Editing a Nanobody Against a WGR Domain-Containing Protein

The starting design is a 121-residue nanobody, modelled with its third complementarity-determining region (CDR3) lying along a strand of its target, a WGR domain-containing protein from Bacteroidota. All structures and outcomes here are computer predictions, and none has been confirmed by experiment.

Target sequence: MDRYRINFVCNKLPDQKTGLSGFKVGENYEGRAFNGLFEINAKWGSGNESKLISKSLFDEYFELVQENQYVKNSA

Starting nanobody: QVQLQESGGGLVQAGGSLRLSCTYSGQTSNLFRMGWFRQAPGKERETVATIDIGSGSAQYADAVKGRFTISRDNAKDTVYLEMNSLKPEDTAVYYCASFSPYNPDVIIINWGQGTQVTVSS

Structure prediction before any mutation:
């Protein structure tokens, strides 16, 4: 199952019930996407945990940036 | 939080065998799946094998089918990857991962520190 890199911004602080902690509104983050799901972490390399979440949950708090649109004249 | 510790990596000649171990501890009551993943230099981390902790049902990447076996020993809180007929292209850092549900939309993935496997030609 291939994963590909994504960049995203936090638009809204996730509710405590989601377990998605450490994000700050307006900040950019790196994650991975595959098979319609999103693997995210507020701070890669500082811990050994990430979260795999649905698209609907991702869209509630986050927005993809630079996902391929600007790169696309070359790739 | 789940703590994972891999061991068993090393240098081996092509055609050889290695057995990787991953011991898990901490908040493990909700674990439903464990897996082995690998990352070669310049490549994305890829799935090697996964195992359902309850049933023991296993899944394998096509590249390792017939050569690798994932297994579990629930009494020792350990998952194994038996690697046979190793090839240079199996060279990678191998990571153990655990999967726990947090809620219907969120799965927690915990990663081990990784263990290097190097297969010389």
């Amino acid at each position: 199952m291939d994963r590909y890199r994504i960049n995203f911004v936090c638009n809204k602080l996730p509710d405590q019930k989601t377990g998605l902690s450490g994000f700050k509104v307006g900040e950019n983050y790196e994650g991975r996407a595959f098979n319609g799901l999103f693997e995210i972490n507020a701070k890669w390399g500082s811990g050994n945990e990430s979260k795999l979440i649905s698209k609907s949950l991702f869209d509630e708090y986050f927005e993809l940036v630079q996902e391929n649109q600007y790169v696309k004249n070359s790739a | 939080q789940v703590q994972l510790q891999e061991s068993g990596g090393g240098l081996v000649q092509a055609g050889g065998s290695l057995r990787l171990s991953c011991t898990y501890s901490g908040q493990t009551s909700n674990l439903f799946r464990m897996g082995w993943f690998r990352q070669a230099p310049g490549k994305e981390r890829e799935t090697v094998a996964t195992i359902d902790i309850g049933s023991g049902s296993a899944q394998y990447a096509d590249a390792v089918k017939g050569r690798f076996t994932i297994s579990r020993d629930n009494a020792k809180d350990t998952v194994y990857l038996e690697m046979n007929s190793l090839k240079p292209e199996d060279t990678a850092v191998y990571y153990c991962a655990s999967f726990s549900p947090y809620n219907p939309d969120v799965i927690i993935i915990n990663w081990g520190q990784g263990t290097q496997v190097t297969v010389s030609s």

Residues are numbered sequentially along each chain, without an antibody numbering scheme. The nanobody's Asp105, Ile107, Ile109 and framework Trp111 form backbone hydrogen bonds with the target's Ser54, Leu52, Ser50 and Asn48, respectively, much as neighboring strands pair in a sheet. Nearby, the nanobody's Tyr102, Val106 and Ile108 rest against the target, and its framework Glu44 forms salt bridges with target Arg5 and Arg32. Each variant is made from, and compared with, the best design so far, called the template. Edits always refer to the nanobody.

The first variant combines Tyr102→Thr and Ile107→Phe, both in CDR3. Tyr102 lies against target Thr18 and Gly19, while Ile107 pairs with the backbone of target Leu52. Predicted affinity decreases sharply, and the model cannot place the nanobody with confidence. Losing the tyrosine ring or adding bulk to the paired strand could be responsible, but the two effects cannot be separated.

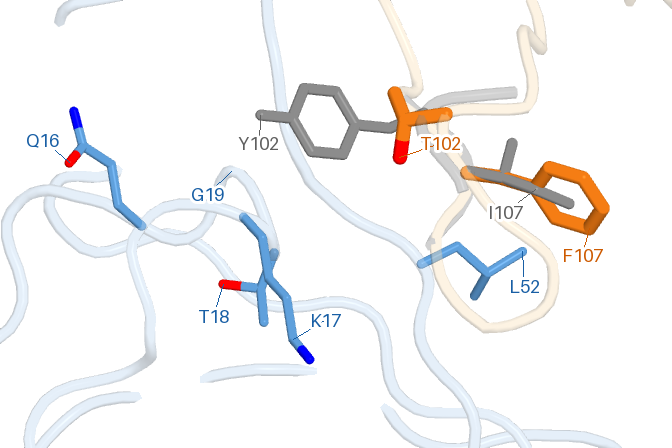
Tyr102→Thr and Ile107→Phe near target Thr18, Gly19 and Leu52, with old side chains in gray, new ones in orange and target residues in blue. Only one of the repeated predictions is pictured each time, with dashes for its possible hydrogen bonds; the discussion ignores those that don't recur across predictions.

Next, Ile107→Val accompanies Ile109→Gly. Both isoleucines belong to the backbone pairing, and Ile109 also packs against target Glu39 and Leu52. This variant is predicted to bind far more weakly, with no reliable binding mode. Valine removes only a methyl group, whereas glycine removes the whole side chain and loosens the backbone. Glycine is therefore the likelier cause, although it is not tested alone.

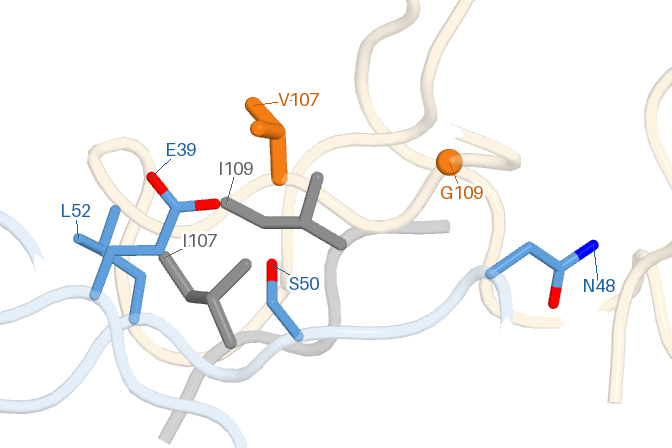
Ile107→Val and Ile109→Gly, laid onto the template's pose, near target Glu39, Ser50 and Leu52.

Another variant carries Ile53→Leu and Ile108→Asp. Ile53, in CDR2, makes no consistent contact with the target; Ile108 rests on Glu49 and Lys51 of the target strand. The pair is predicted to be deleterious. Leu53 remains out of contact, while Asp108 forms a salt bridge with Lys51 but brings its negative charge close to Glu49. Tyr102 gains contact with Lys51, and Asp105 loses its hold on target Ser54 and Leu57. Repulsion from Glu49 may outweigh the new bridge.

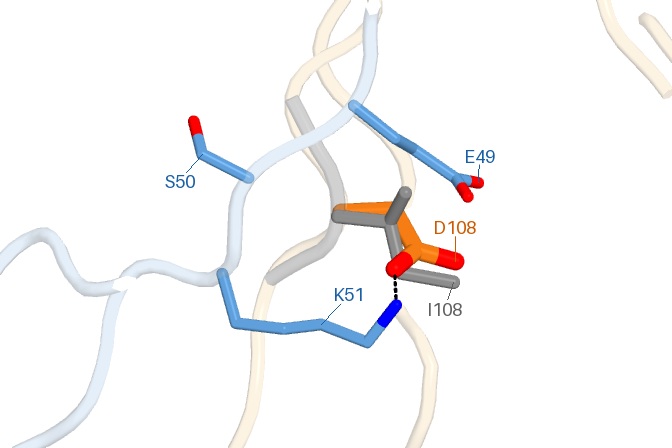
Ile108→Asp beside target Glu49, Ser50 and Lys51.

Asp105→Leu and Ile109→Tyr alter two points along the paired strand. Asp105 bonds to the backbone of target Ser54 and touches Leu57, and Ile109 covers target Glu39 and Leu52. By the model, this variant is much less likely to bind, and its position is uncertain. Leucine may be too greasy beside Ser54, or the tyrosine ring may fit poorly between Glu39 and Leu52.

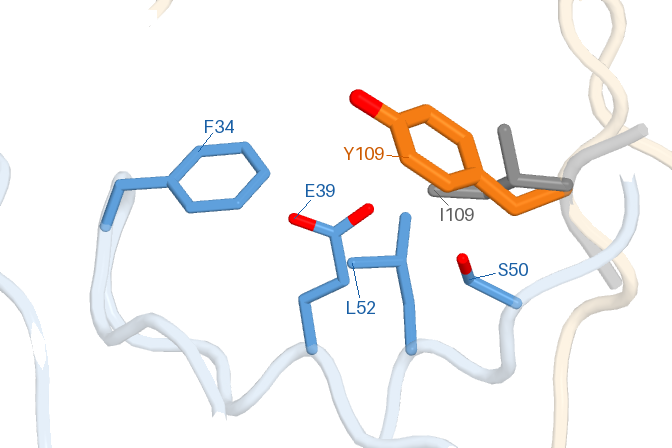
Ile109→Tyr among target Phe34, Glu39, Ser50 and Leu52.

The single edit Ile108→Tyr places an aromatic ring where isoleucine meets target Glu49 and Lys51. It comes out behind in the prediction. Tyrosine packs against the same two residues, so the contacts do not explain the loss. Extra bulk evidently buys no new interaction with this charged pair.

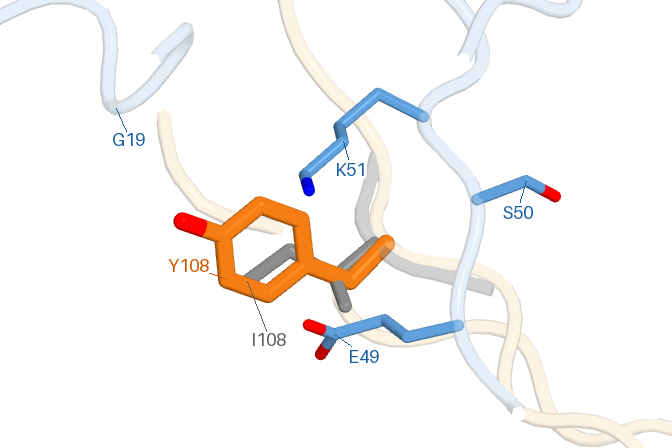
Ile108→Tyr near target Gly19, Glu49, Ser50 and Lys51.

Tyr102→Ile is then combined with Asp105→Thr, replacing the ring on target Thr18 and Gly19 and the acid beside target Ser54 and Leu57. Predicted affinity falls steeply, and no dependable pose emerges. A flat ring can lie close against glycine, which has no side chain, and isoleucine may reproduce that fit poorly. Loss of the charge at 105 is also a plausible cause.

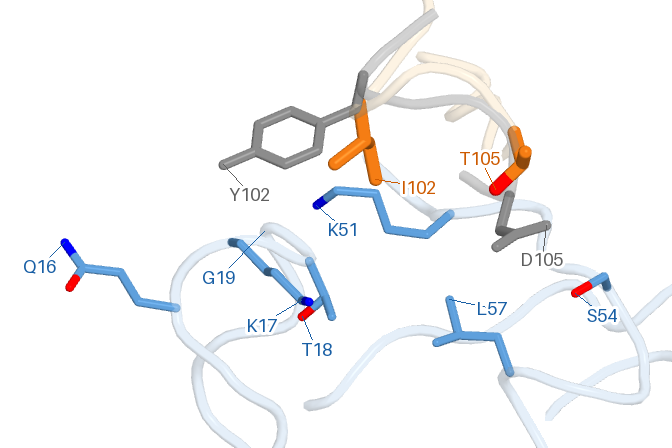
Tyr102→Ile and Asp105→Thr, laid onto the template's pose, near target Thr18, Gly19, Ser54 and Leu57.

The following variant contains Asn103→Thr and Ile109→Met. Asn103 only grazes Lys17 and Thr18 in a target helix, whereas Ile109 sits against target Glu39 and Leu52. Together the edits are predicted to be neutral, and the template stays. Thr103 just brushes Lys17, and Met109 preserves both the packing and the backbone bond to target Ser50. A flexible, unbranched chain appears able to do isoleucine's job here.

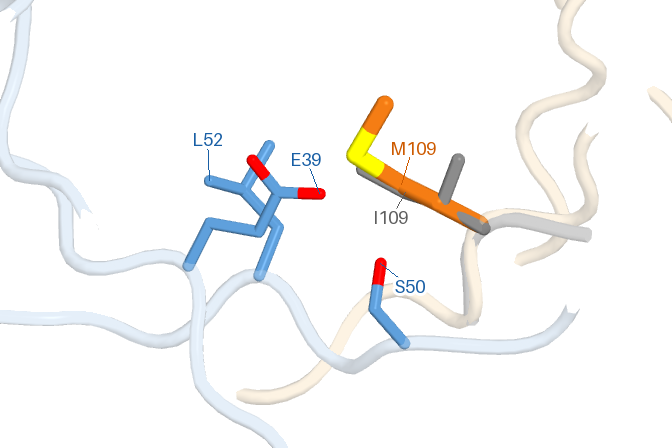
Ile109→Met beside target Glu39, Ser50 and Leu52.

Asn103→Arg and Ile108→Gln are tried together, one at the light contact with target Lys17 and Thr18, the other over target Glu49 and Lys51. Predicted affinity increases, and this variant becomes the template. Gln108 hydrogen bonds to both Glu49 and Lys51. Arg103 packs against Lys17 despite their like charges, and Tyr102 now reaches Lys51. Glutamine probably suits its site because a neutral amide can donate a hydrogen bond to an acid while accepting one from a base. Either edit, however, may supply the gain.

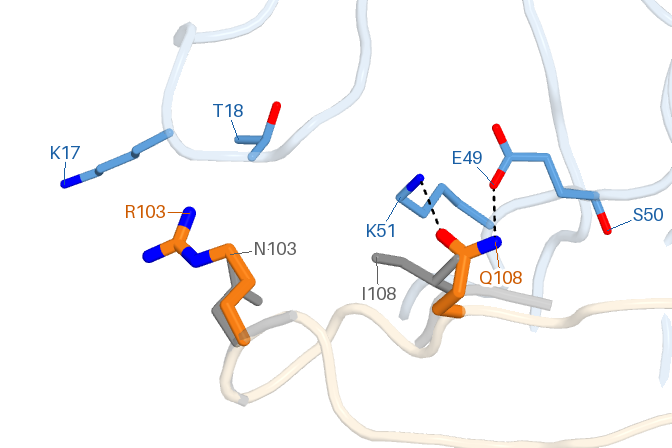
Asn103→Arg and Ile108→Gln near target Lys17, Thr18, Glu49 and Lys51.

On this template, Asp52→Asn is paired with Ile109→Lys. Asp52 lies in CDR2 and has no lasting target contact, while Ile109 touches target Glu39 and Leu52. The combination is predicted to be strongly deleterious, leaving no trustworthy pose. Lysine could in principle pair with Glu39, and residue 52 could matter through the nanobody's own shape, so the cause is unresolved.

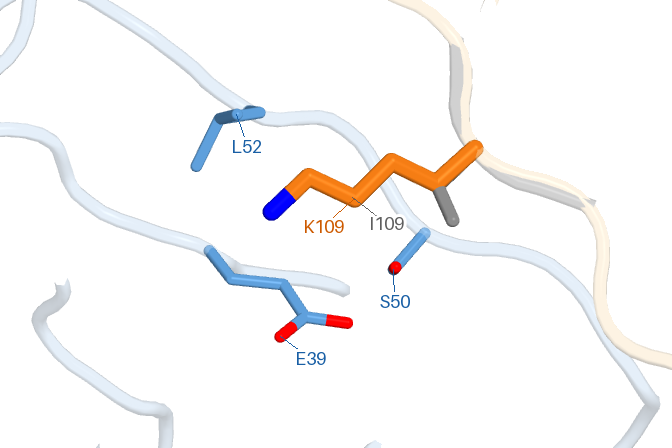
Ile109→Lys, laid onto the template's pose, near target Glu39, Ser50 and Leu52.

Ile109→Lys appears again, now with Pro101→Ala. Pro101 is in CDR3 but, unlike Ile109, does not consistently touch the target. The variant comes out far behind in the prediction and again has no secure placement. Proline restricts the backbone, so its removal may loosen the loop. Lysine is common to both of these variants, but neither shows what it does alone.

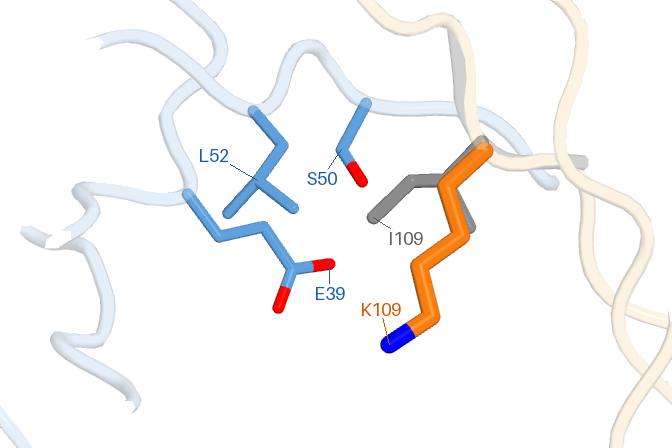
Ile109→Lys, laid onto the template's pose, with target Glu39, Ser50 and Leu52.

The next variant introduces Arg103→Tyr and Asp105→Glu. Arg103 lies against the similarly charged target Lys17; Asp105 hydrogen bonds to target Ser54 and touches Leu57. This design is predicted to bind more tightly and is adopted as the template. Tyr103 packs on both Lys17 and Thr18. Glu105 gives up Leu57 but keeps its bonds to Ser54 and adds one to target Ser56, while Gln108 gains packing on target Glu49. Relief of charge repulsion and the longer reach of glutamate are both possible explanations.

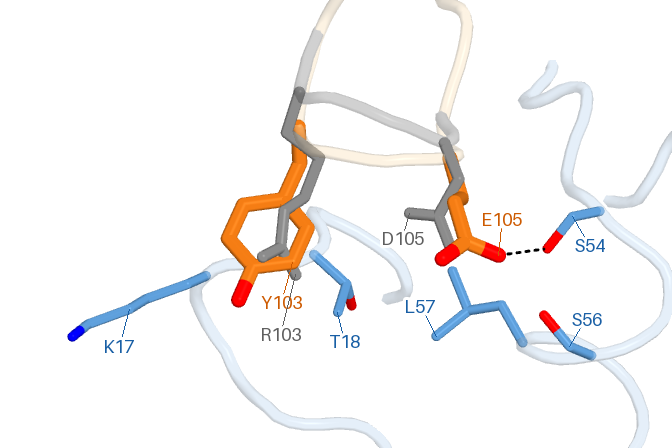
Arg103→Tyr and Asp105→Glu near target Lys17, Thr18, Ser54 and Ser56.

Glu105→Ile is combined with Asn110→Ser. Glu105 bonds to target Ser54 and Ser56, whereas Asn110 makes only glancing contact with target Asn48 and Glu49. Predicted affinity decreases greatly, and the model finds no convincing arrangement. An isoleucine side chain cannot accept hydrogen bonds from the serines. Every variant lacking an acid at 105 has fared badly, which suggests that the acid matters, though each carries a second edit.

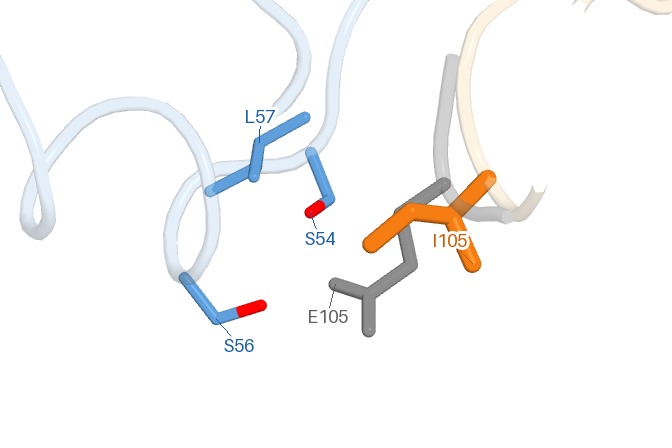
Glu105→Ile near target Ser54, Ser56 and Leu57.

Glu105→Asp, made alone, shortens the acid that contacts target Ser54 and Ser56. Predicted affinity is essentially unchanged, and the template keeps glutamate. Aspartate retains the backbone bond to Ser54 and trades the other hydrogen bonds for packing on target Leu57. Since either acid serves, the earlier gain probably owes more to Tyr103 than to Glu105.

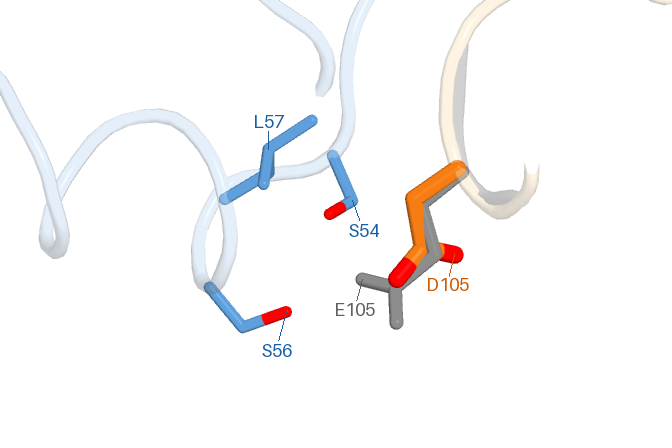
Glu105→Asp beside target Ser54, Ser56 and Leu57.

Ile107→Trp enlarges a residue that packs against target Leu52 and pairs with its backbone. By the model, the variant is less likely to bind. Tryptophan keeps both interactions and adds contacts with target Leu37 and Ile53, so no lost contact accounts for the result. The large ring may strain the strand pairing, a reminder that touching more of the target need not improve a design.

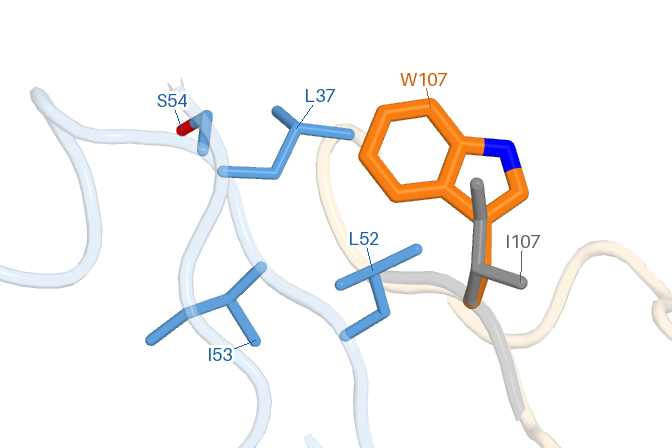
Ile107→Trp among target Leu37, Leu52, Ile53 and Ser54.

Glu105→Asp returns alongside Gln108→Asp. The glutamate bonds to target Ser54 and Ser56, and the glutamine bridges target Glu49 and Lys51. The variant is predicted to bind more weakly. Asp105 holds Ser54 and touches Leu57, and the nanobody's Gln1 gains a hydrogen bond to Glu49. Asp108 once more forms a salt bridge with Lys51 while crowding the negative charge of Glu49. Because Glu105→Asp alone is neutral, this repulsion and the loss of glutamine's hydrogen bonds are the likely causes.

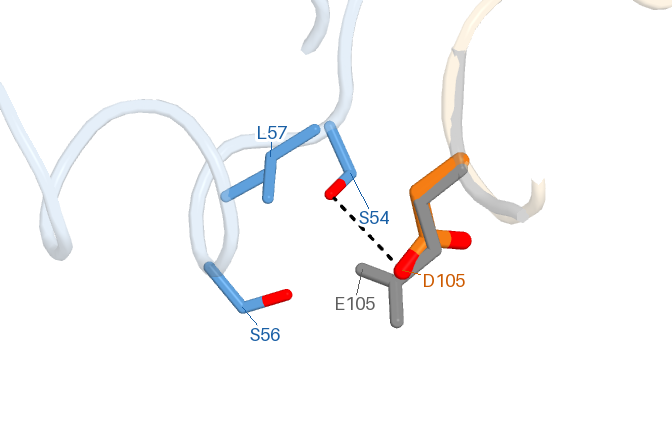
Glu105→Asp near target Ser54, Ser56 and Leu57.

Ile109→Lys is now made by itself, replacing the isoleucine that rests on target Glu39 and Leu52. The edit is predicted to be beneficial and enters the template. Lys109 keeps the Leu52 packing and the backbone bond to target Ser50, and it adds a salt bridge with Glu39 that apparently outweighs the nearby positive charge of target Arg3. Elsewhere, Glu44 regains its bridge to target Arg5 and Trp111 packs on Ser50, while Arg45 nears target Arg32 and Gln108 loses some packing on Glu49. The earlier lysine variants may have suffered from their companion edits or from a template lacking Tyr103 and Glu105.

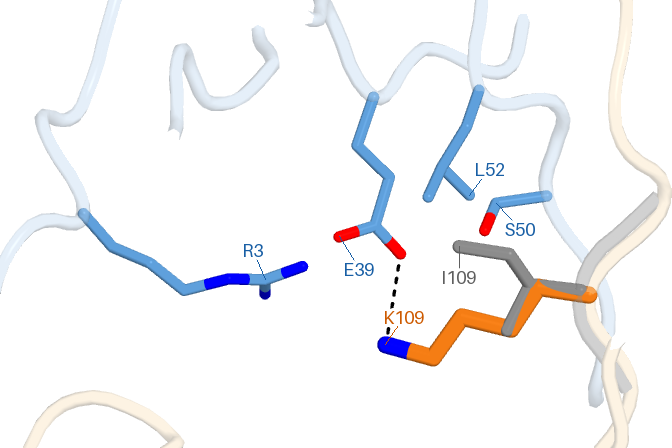
Ile109→Lys with target Arg3, Glu39, Ser50 and Leu52.

Val106→Ile and Lys109→Arg each enlarge a side chain while preserving its character. Val106 packs against target Lys51 and Ile53, and Lys109 forms the salt bridge with target Glu39. Predicted affinity drops markedly, and the pose becomes unreliable. An added methyl group may crowd the strand, or arginine's broad tip may fit poorly between Glu39 and target Arg3; the pairing leaves this open.

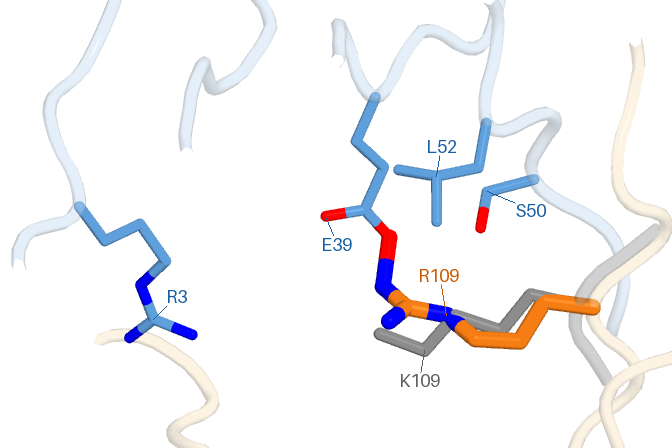
Lys109→Arg near target Arg3, Glu39, Ser50 and Leu52.

The best design overall is the template carrying Asn103→Tyr, Asp105→Glu, Ile108→Gln and Ile109→Lys. It has a confidently modelled interface and is predicted to bind far more tightly than the starting nanobody.

Final nanobody: QVQLQESGGGLVQAGGSLRLSCTYSGQTSNLFRMGWFRQAPGKERETVATIDIGSGSAQYADAVKGRFTISRDNAKDTVYLEMNSLKPEDTAVYYCASFSPYYPEVIQKNWGQGTQVTVSS

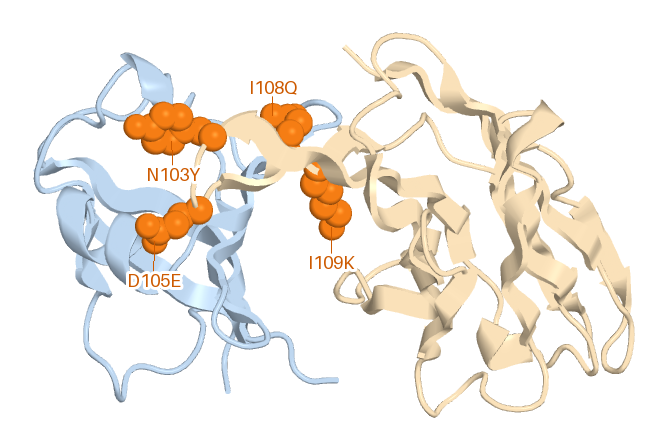
The whole final complex, with the target in pale blue, the nanobody in pale orange and side chains that differ from the start as orange spheres.

Against this target, the predictions favor a CDR3 that pairs backbone to backbone with target residues 48 to 54, supported by framework Trp111 and by Glu44 against target Arg5 and Arg32. They favor tyrosines at nanobody positions 102 and 103 over target Lys17, Thr18 and Gly19, and either acid at 105 beside target Ser54. Position 108 does best with a neutral amide between target Glu49 and Lys51. Position 109 accepts isoleucine or methionine against target Leu52, but in the improved loop it prefers lysine, which also pairs with target Glu39. Val106 and Ile107 are best left at their modest size.

The predictions disfavor tryptophan at 107 and aspartate or tyrosine at 108. With less certainty, because the edits come in pairs, they also discourage replacing Tyr102, removing the acid at 105, and placing glycine, tyrosine or arginine at 109.